Researcher: The target is glutaredoxin from Thermodesulfobacteriota: MLNRHTLPPERVADARKESLAGEEAWKLLAGAREILVAKGKTYQVFDPRTDSKEAILAQALGRTGNLRAPTLRIGDRLLVGFSDSLYSQLVE

The starting nanobody, numbered sequentially, is: QVQLQESGGGSVQAGGSLTLSCAASGYTSSIAMTGWFRQAPGKENEGVAAIIFSNGKPTYADSVKGRFTISRDNAKDTVYLRMNSLKPEDTAIYYCASIAYDPDIGEYFLYWGQGTQVTVSS

Modelled complex:
Amino acid sequence: MLNRHTLPPERVADARKESLAGEEAWKLLAGAREILVAKGKTYQVFDPRTDSKEAILAQALGRTGNLRAPTLRIGDRLLVGFSDSLYSQLVE
Amino acid sequence: QVQLQESGGGSVQAGGSLTLSCAASGYTSSIAMTGWFRQAPGKENEGVAAIIFSNGKPTYADSVKGRFTISRDNAKDTVYLRMNSLKPEDTAIYYCASIAYDPDIGEYFLYWGQGTQVTVSS
């Protein structure tokens, strides 16, 4: 299947009502080709095929152990959390 | 908490114009981004346009570039989508969505409107 050039943001489970933790969160993260995780005003980039599961989860999960909100899939990329810098990638 | 209400949908002939409005209420000062998404019958949801509040930068799907303009009125807490040169392929339910910070939880969340129908007839 060809990657889409422009993809709509997927709805993300409300972290207060529906949460992804543990292996469920990892299954989502591991399925992406690239994971961009908000970090302060910037973001960090991970490749789940080469970066450790532990390193990715340390950044992608919040203090409750649930996948940080919002989480948005655009093509093969997964955007976790929010920062202006991260969401500028959508428009660049 | 943020609530979104779309308006401005309707029926037009191909080549016509419509302007959609997304009025926000609640903790609107915490909104970081607002975008428009659409779903046509039998198709997946797709992004149409978005505006990042920190720098006012718009982005557009390739299929609407040059025809649609997203803009923001801070004083009214409203984001607009001006749609020109409408095509039958633009027929869809249009939803606005915002990413906003919730200070009680300390996280960002997506909030969606209920949608407004746009129908473009040939």

Modeller: Every structure and outcome we discuss is a computational prediction, not a measurement.

Researcher: With glutamate in place of the binder's Asp102, does it become less sticky toward the target?

Modeller: No, it is predicted to be about equally sticky. Asp102, in CDR3, forms a salt bridge with target Arg16. Glutamate keeps the charge, but the variant cannot be placed reliably, so the bridge's fate is uncertain. The starting design remains our template.

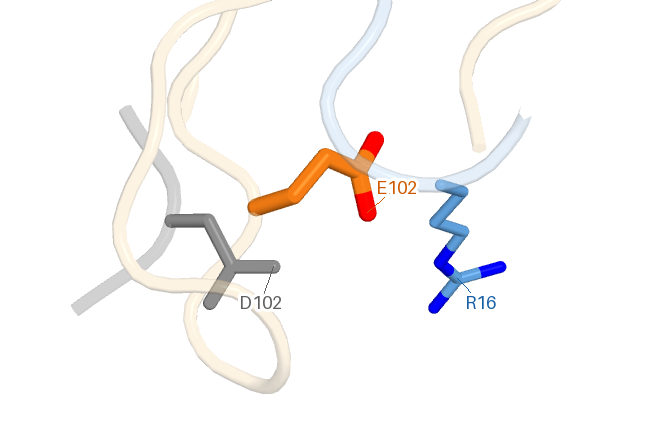
Glutamate in place of Asp102 near target Arg16, with the old side chain gray, the new one orange and target residues blue. Here and below, any dashes link polar atoms that lie close in one sampled model; the text follows the consensus of the predictions, so the two can differ.

Researcher: Is phenylalanine in place of Ile99 expected to increase affinity?

Modeller: No, little change is expected. Ile99, in CDR3, rests against target Phe82 and Tyr87. The ring also reaches target Pro70, and the binder shifts, its Ala61 making a backbone hydrogen bond with target Val91. These additions bring no clear advantage, and the template stays.

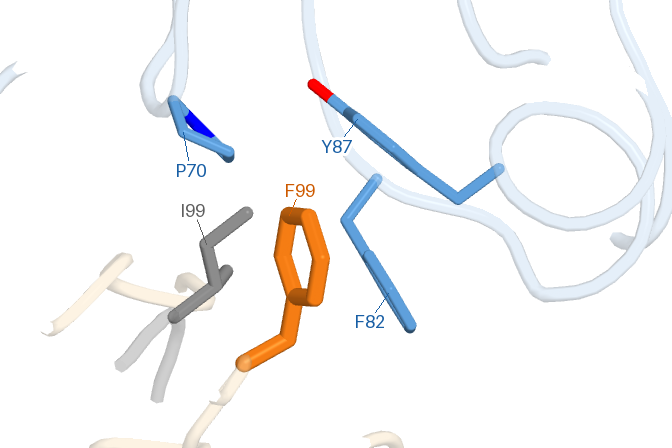
Phenylalanine in place of Ile99, with target Pro70, Phe82 and Tyr87.

Researcher: Any binding benefit from methionine in place of Ile99, arginine in place of Leu110 and tryptophan in place of Tyr111?

Modeller: None, the set is a predicted liability. In the template, Leu110 grazes target Val12 and Pro70, while Tyr111 has no lasting contact. A charge near those nonpolar residues may be unwelcome, but the variant's placement is uncertain and no single edit can be blamed.

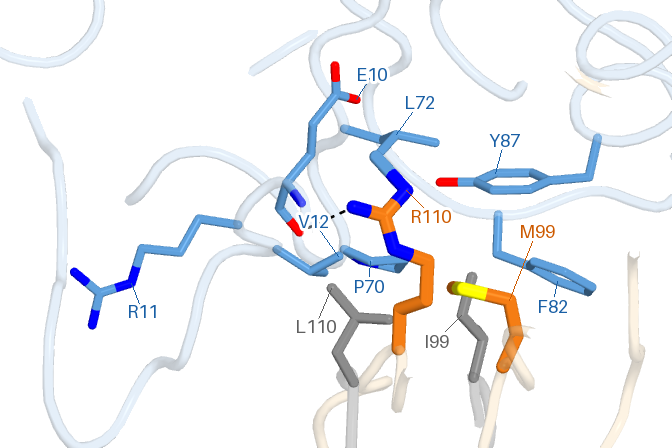
Arginine in place of Leu110 and methionine in place of Ile99, with target Val12, Pro70, Phe82 and Tyr87.

Researcher: Do glycine in place of Ala32, isoleucine in place of Pro58 and threonine in place of Ile105 make it less sticky?

Modeller: No, predicted stickiness is about level, so the template stands. Ala32, in CDR1, touches target Phe82, Pro58 has no steady partner, and Ile105 skims target Arg16. Glycine removes a contacting methyl group, but the model is too unsure to show the consequences.

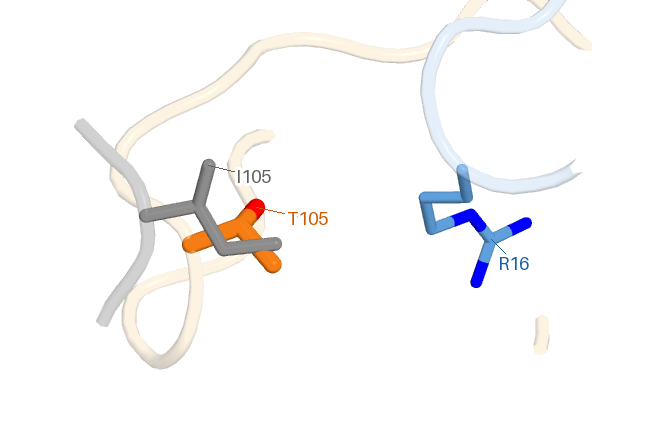
Threonine in place of Ile105 near target Arg16.

Researcher: Should affinity rise with glutamine in place of Asn55 and arginine in place of both Ile99 and Tyr108?

Modeller: No, a decrease is expected. Asn55 has no steady contact, but Ile99 and Tyr108 cover target Phe82, along with Tyr87 and Pro70 respectively. Burying charges on that hydrophobic patch is plausibly costly, though no dependable arrangement emerges to confirm it.

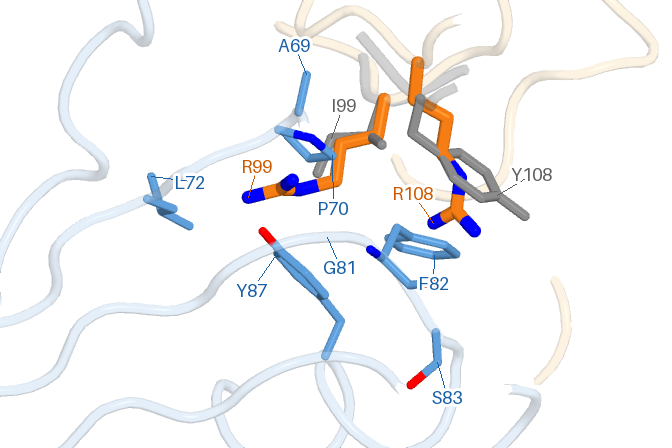
Arginine in place of Tyr108 and Ile99, laid onto the template's pose, with target Pro70, Phe82 and Tyr87.

Researcher: Any benefit from valine in place of Ile99, threonine in place of Ile105 and asparagine in place of Tyr108?

Modeller: Yes, a large predicted benefit, and this becomes the template. Val99 retains target Phe82 and Tyr87, Asn108 keeps Phe82 but gives up Pro70, and Thr105 no longer skims Arg16. The binder's framework Phe37 now meets target Leu72. Smaller CDR3 side chains may let the surfaces settle together, but this round cannot apportion credit.

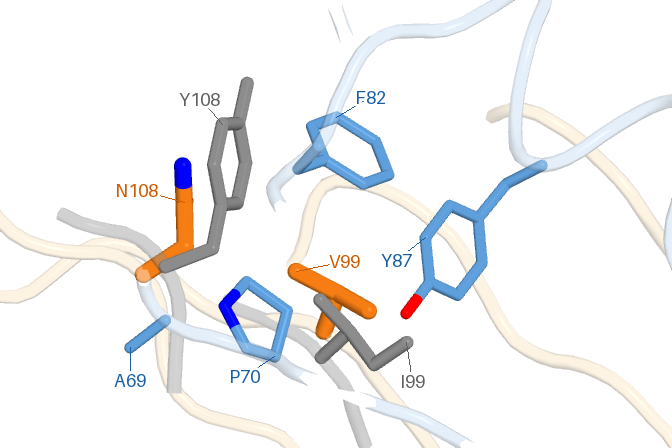
Valine in place of Ile99 and asparagine in place of Tyr108, with target Pro70, Phe82 and Tyr87.

Researcher: With glutamate in place of Phe109, is the binder less sticky?

Modeller: No, it is predicted to be stickier, and we carry the edit forward. Phe109 lies along target Asp14, Ala15 and Arg16, whereas glutamate forms a salt bridge with target Arg4. This charged neighborhood may suit an acid better than a greasy ring. The binder's Thr59 also gains target Ser88, while its Asn108 loses Phe82.

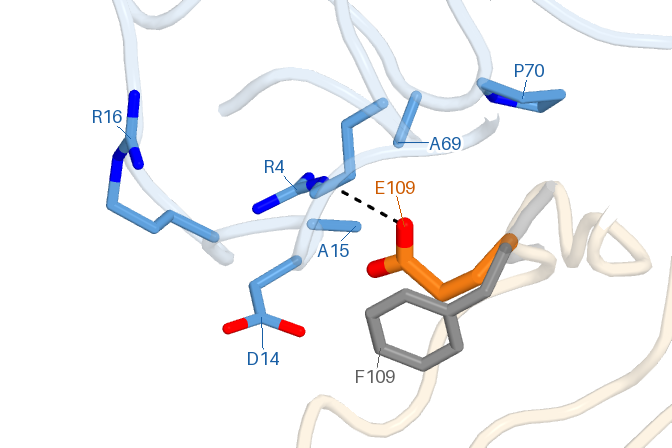
Glutamate in place of Phe109, with target Arg4, Asp14, Ala15 and Arg16.

Researcher: Is isoleucine in place of Val99 expected to increase affinity?

Modeller: No, a large decrease is expected. Valine here touches target Pro70, Phe82 and Tyr87, but isoleucine misses Pro70. Binder Glu44 loses its hydrogen bond to the backbone of target Asp76, and binder Ala50 and Trp112 lose target Leu90 and Pro8. One extra carbon apparently disturbs the wider fit, so valine itself matters in this template.

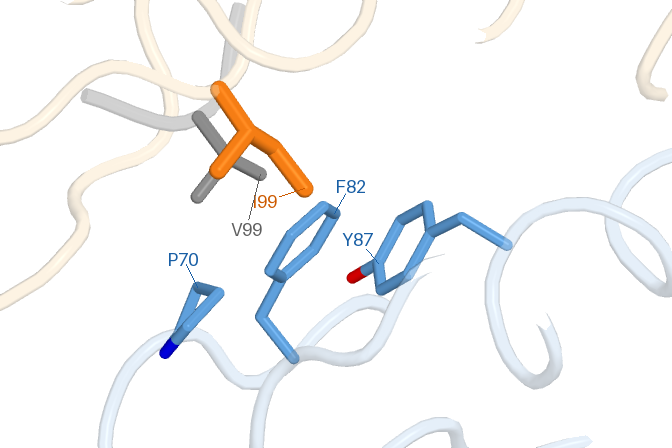
Isoleucine in place of Val99, with target Pro70, Phe82 and Tyr87.

Researcher: Any benefit from valine in place of Ala50, serine in place of Thr105 and valine in place of Leu110?

Modeller: None, together they are a predicted liability. Position 50 still meets target Leu90, and 105 still lacks a partner. Position 110 trades target Leu72 for Pro70, binder Phe37 also loses Leu72, and binder Thr59 moves from target Ser88 to Val91. Uncovering the hydrophobic Leu72 may be the cost.

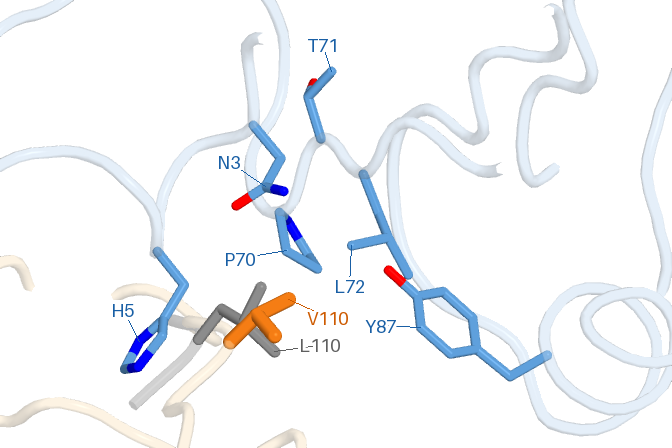
Valine in place of Leu110, with target Pro70 and Leu72.

Researcher: Does aspartate in place of Thr105 make it less sticky?

Modeller: No, it is modelled as about equally sticky. Neither side chain holds a target contact, which probably explains the tolerance. Binder Tyr95 and Trp112 pick up target Leu7 without clear gain, so threonine stays.

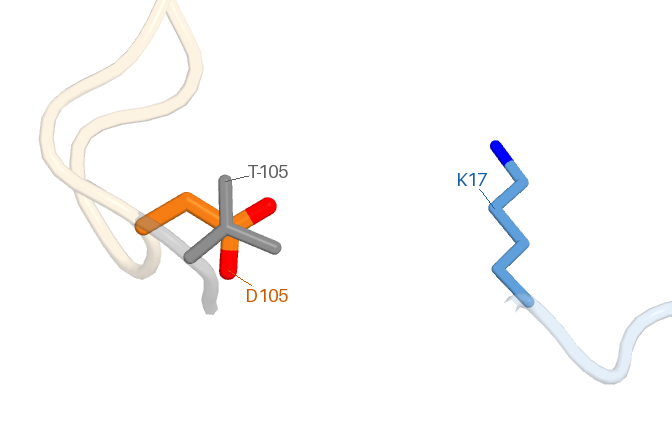
Aspartate in place of Thr105, with target Lys17.

Researcher: Should affinity increase with valine in place of Thr59, tyrosine in place of Val99 and phenylalanine in place of Leu110?

Modeller: No, a steep fall is expected. Position 59 swaps target Ser88 for Val91, Tyr99 loses target Tyr87, and Phe110 spreads from target Leu72 onto Pro70 and Tyr87. The binder shifts: its Met33 and Asn45 gain target Leu90 and Pro9, but its Phe37 leaves Leu72. The rings may crowd the patch despite the new contacts.

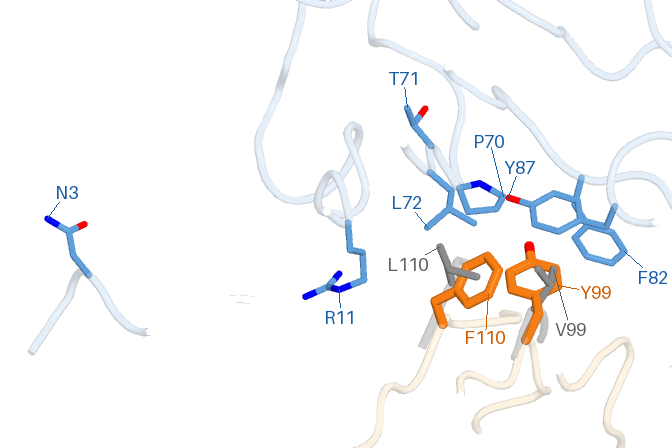
Phenylalanine in place of Leu110 and tyrosine in place of Val99, with target Pro70, Leu72, Phe82 and Tyr87.

Researcher: Any benefit from alanine in place of Val99, leucine in place of Glu109 and phenylalanine in place of Leu110?

Modeller: None, they are a major predicted liability. Alanine offers the hydrophobic patch less surface, leucine cannot form a salt bridge with target Arg4, and phenylalanine adds bulk by target Leu72. Any could contribute, since the model finds no trustworthy placement.

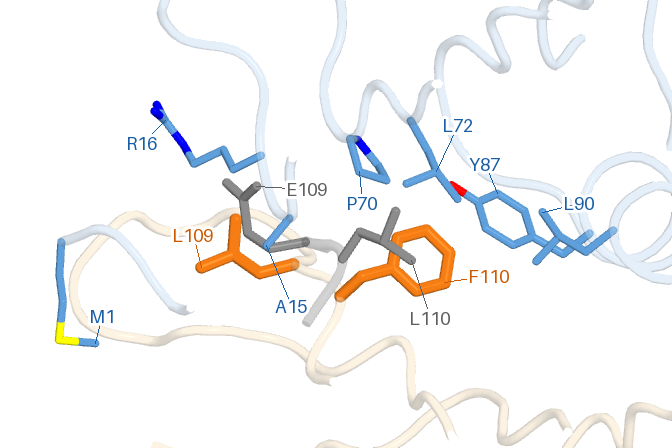
Phenylalanine in place of Leu110 and leucine in place of Glu109, with target Ala15, Arg16, Pro70 and Leu72.

Researcher: With leucine in place of Ala32, glutamate in place of Pro103 and aspartate in place of Glu107, is it less sticky?

Modeller: No, it is predicted to be stickier, and becomes the template. Leu32 keeps target Phe82, perhaps covering it better. Position 103 still has no steady partner, and 107 still just brushes target Ala69. Binder Leu110 and Trp112 gain target Pro70 and Glu10. Which edit helps is unresolved.

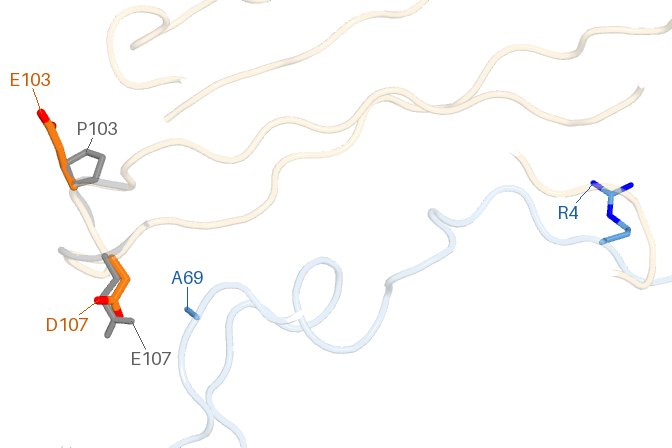
Aspartate in place of Glu107 and glutamate in place of Pro103, with target Arg4 and Ala69.

Researcher: Is threonine in place of Ser54 expected to increase affinity?

Modeller: No real change is expected. Either hydroxyl at this CDR2 position hydrogen-bonds to target Asp84, and the added methyl seems immaterial. Serine stays.

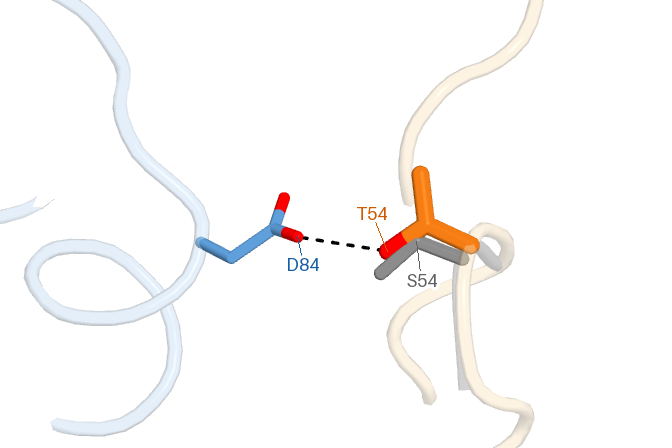
Threonine in place of Ser54, with target Asp84.

Researcher: Any benefit from valine in place of Ile52?

Modeller: None, it is a predicted liability. Ile52, in CDR2, spans target Asp84 and Tyr87, while valine keeps only Asp84. Here the extra carbon seems needed to reach the ring.

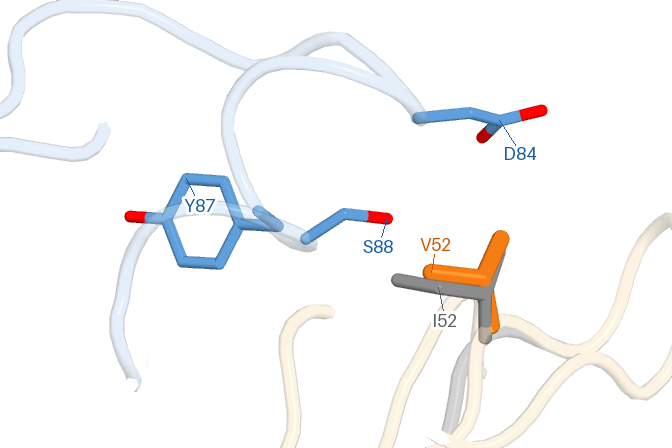
Valine in place of Ile52, with target Asp84, Tyr87 and Ser88.

Researcher: Do valine in place of Leu32, isoleucine in place of Ser54 and leucine in place of Glu109 make it less sticky?

Modeller: Yes, far less in the prediction, with no reliable placement. Valine shortens the side chain on target Phe82, and isoleucine lacks a hydroxyl for target Asp84. Glu109 only grazes target Lys17, Ala69 and Pro70 in this template, so a lost Arg4 bridge cannot be assumed.

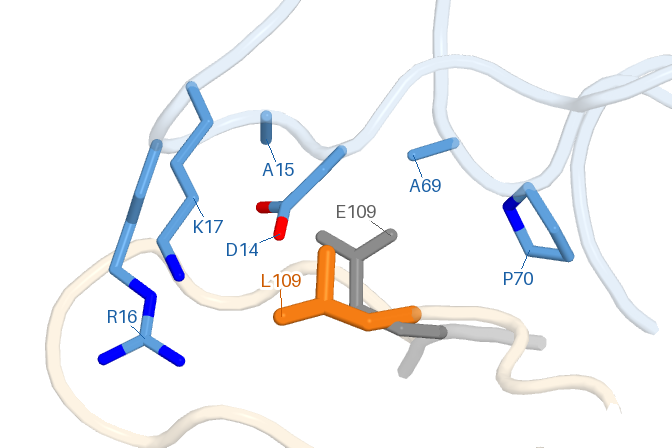
Leucine in place of Glu109, with target Lys17, Ala69 and Pro70.

Researcher: Should affinity rise with histidine in place of Leu32, glutamate in place of Met33 and leucine in place of Glu109?

Modeller: No, a large drop is expected, and the arrangement is again uncertain. Leu32 meets target Phe82, and Met33 meets both Phe82 and Tyr87. Polar replacements probably suit those rings poorly, though the edit at 109 could share the blame.

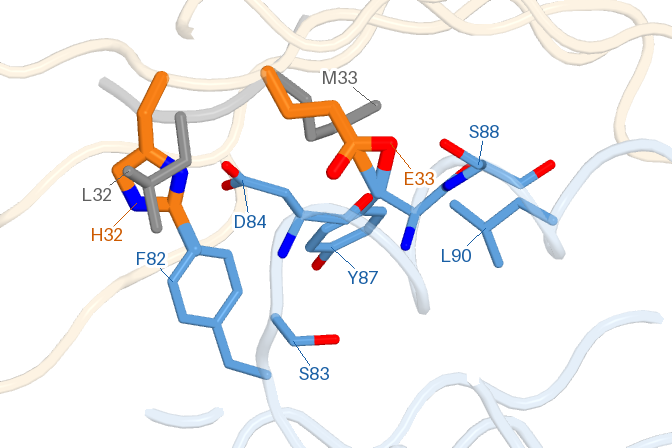
Glutamate in place of Met33 and histidine in place of Leu32, with target Phe82, Asp84 and Tyr87.

Researcher: Which design is best overall?

Modeller: The template carrying Leu32, Val99, Glu103, Thr105, Asp107, Asn108 and Glu109. It is predicted to bind far better than the start, with a confidently modelled interface: QVQLQESGGGSVQAGGSLTLSCAASGYTSSILMTGWFRQAPGKENEGVAAIIFSNGKPTYADSVKGRFTISRDNAKDTVYLRMNSLKPEDTAIYYCASVAYDEDTGDNELYWGQGTQVTVSS

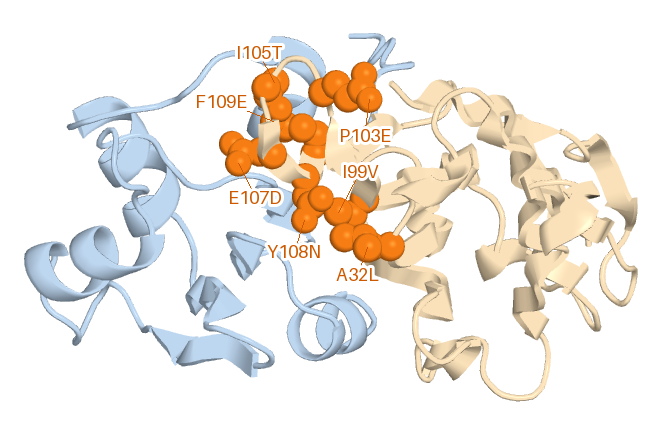
The whole final complex, with the target pale blue, the binder pale orange and side chains that differ from the start as orange spheres.

Researcher: What does this target want from a binder?

Modeller: The predictions favor closely fitted nonpolar cover for target Pro70, Leu72, Phe82 and Tyr87, supplied by binder Leu32, Met33, Ile52, Val99 and Leu110. Size matters, with valine preferred at 99 but isoleucine at 52. In CDR2, Ala50 meets target Leu90, Thr59 meets Ser88, and a hydroxyl at 54 suits Asp84. Glutamate is favored over phenylalanine at 109, although its salt bridge does not persist.

The framework contributes too. Binder Phe37 sits against target Leu72, Ile74 and Leu90, binder Asn45 hydrogen-bonds to the backbone of target Arg73 and Gly75, and binder Tyr95 and Trp112 line the target's stretch from Leu7 to Glu10.

The predictions disfavor lengthening Val99 or shortening Ile52 and, less certainly because those edits come in groups, putting charges on the hydrophobic patch or bulky rings at 110.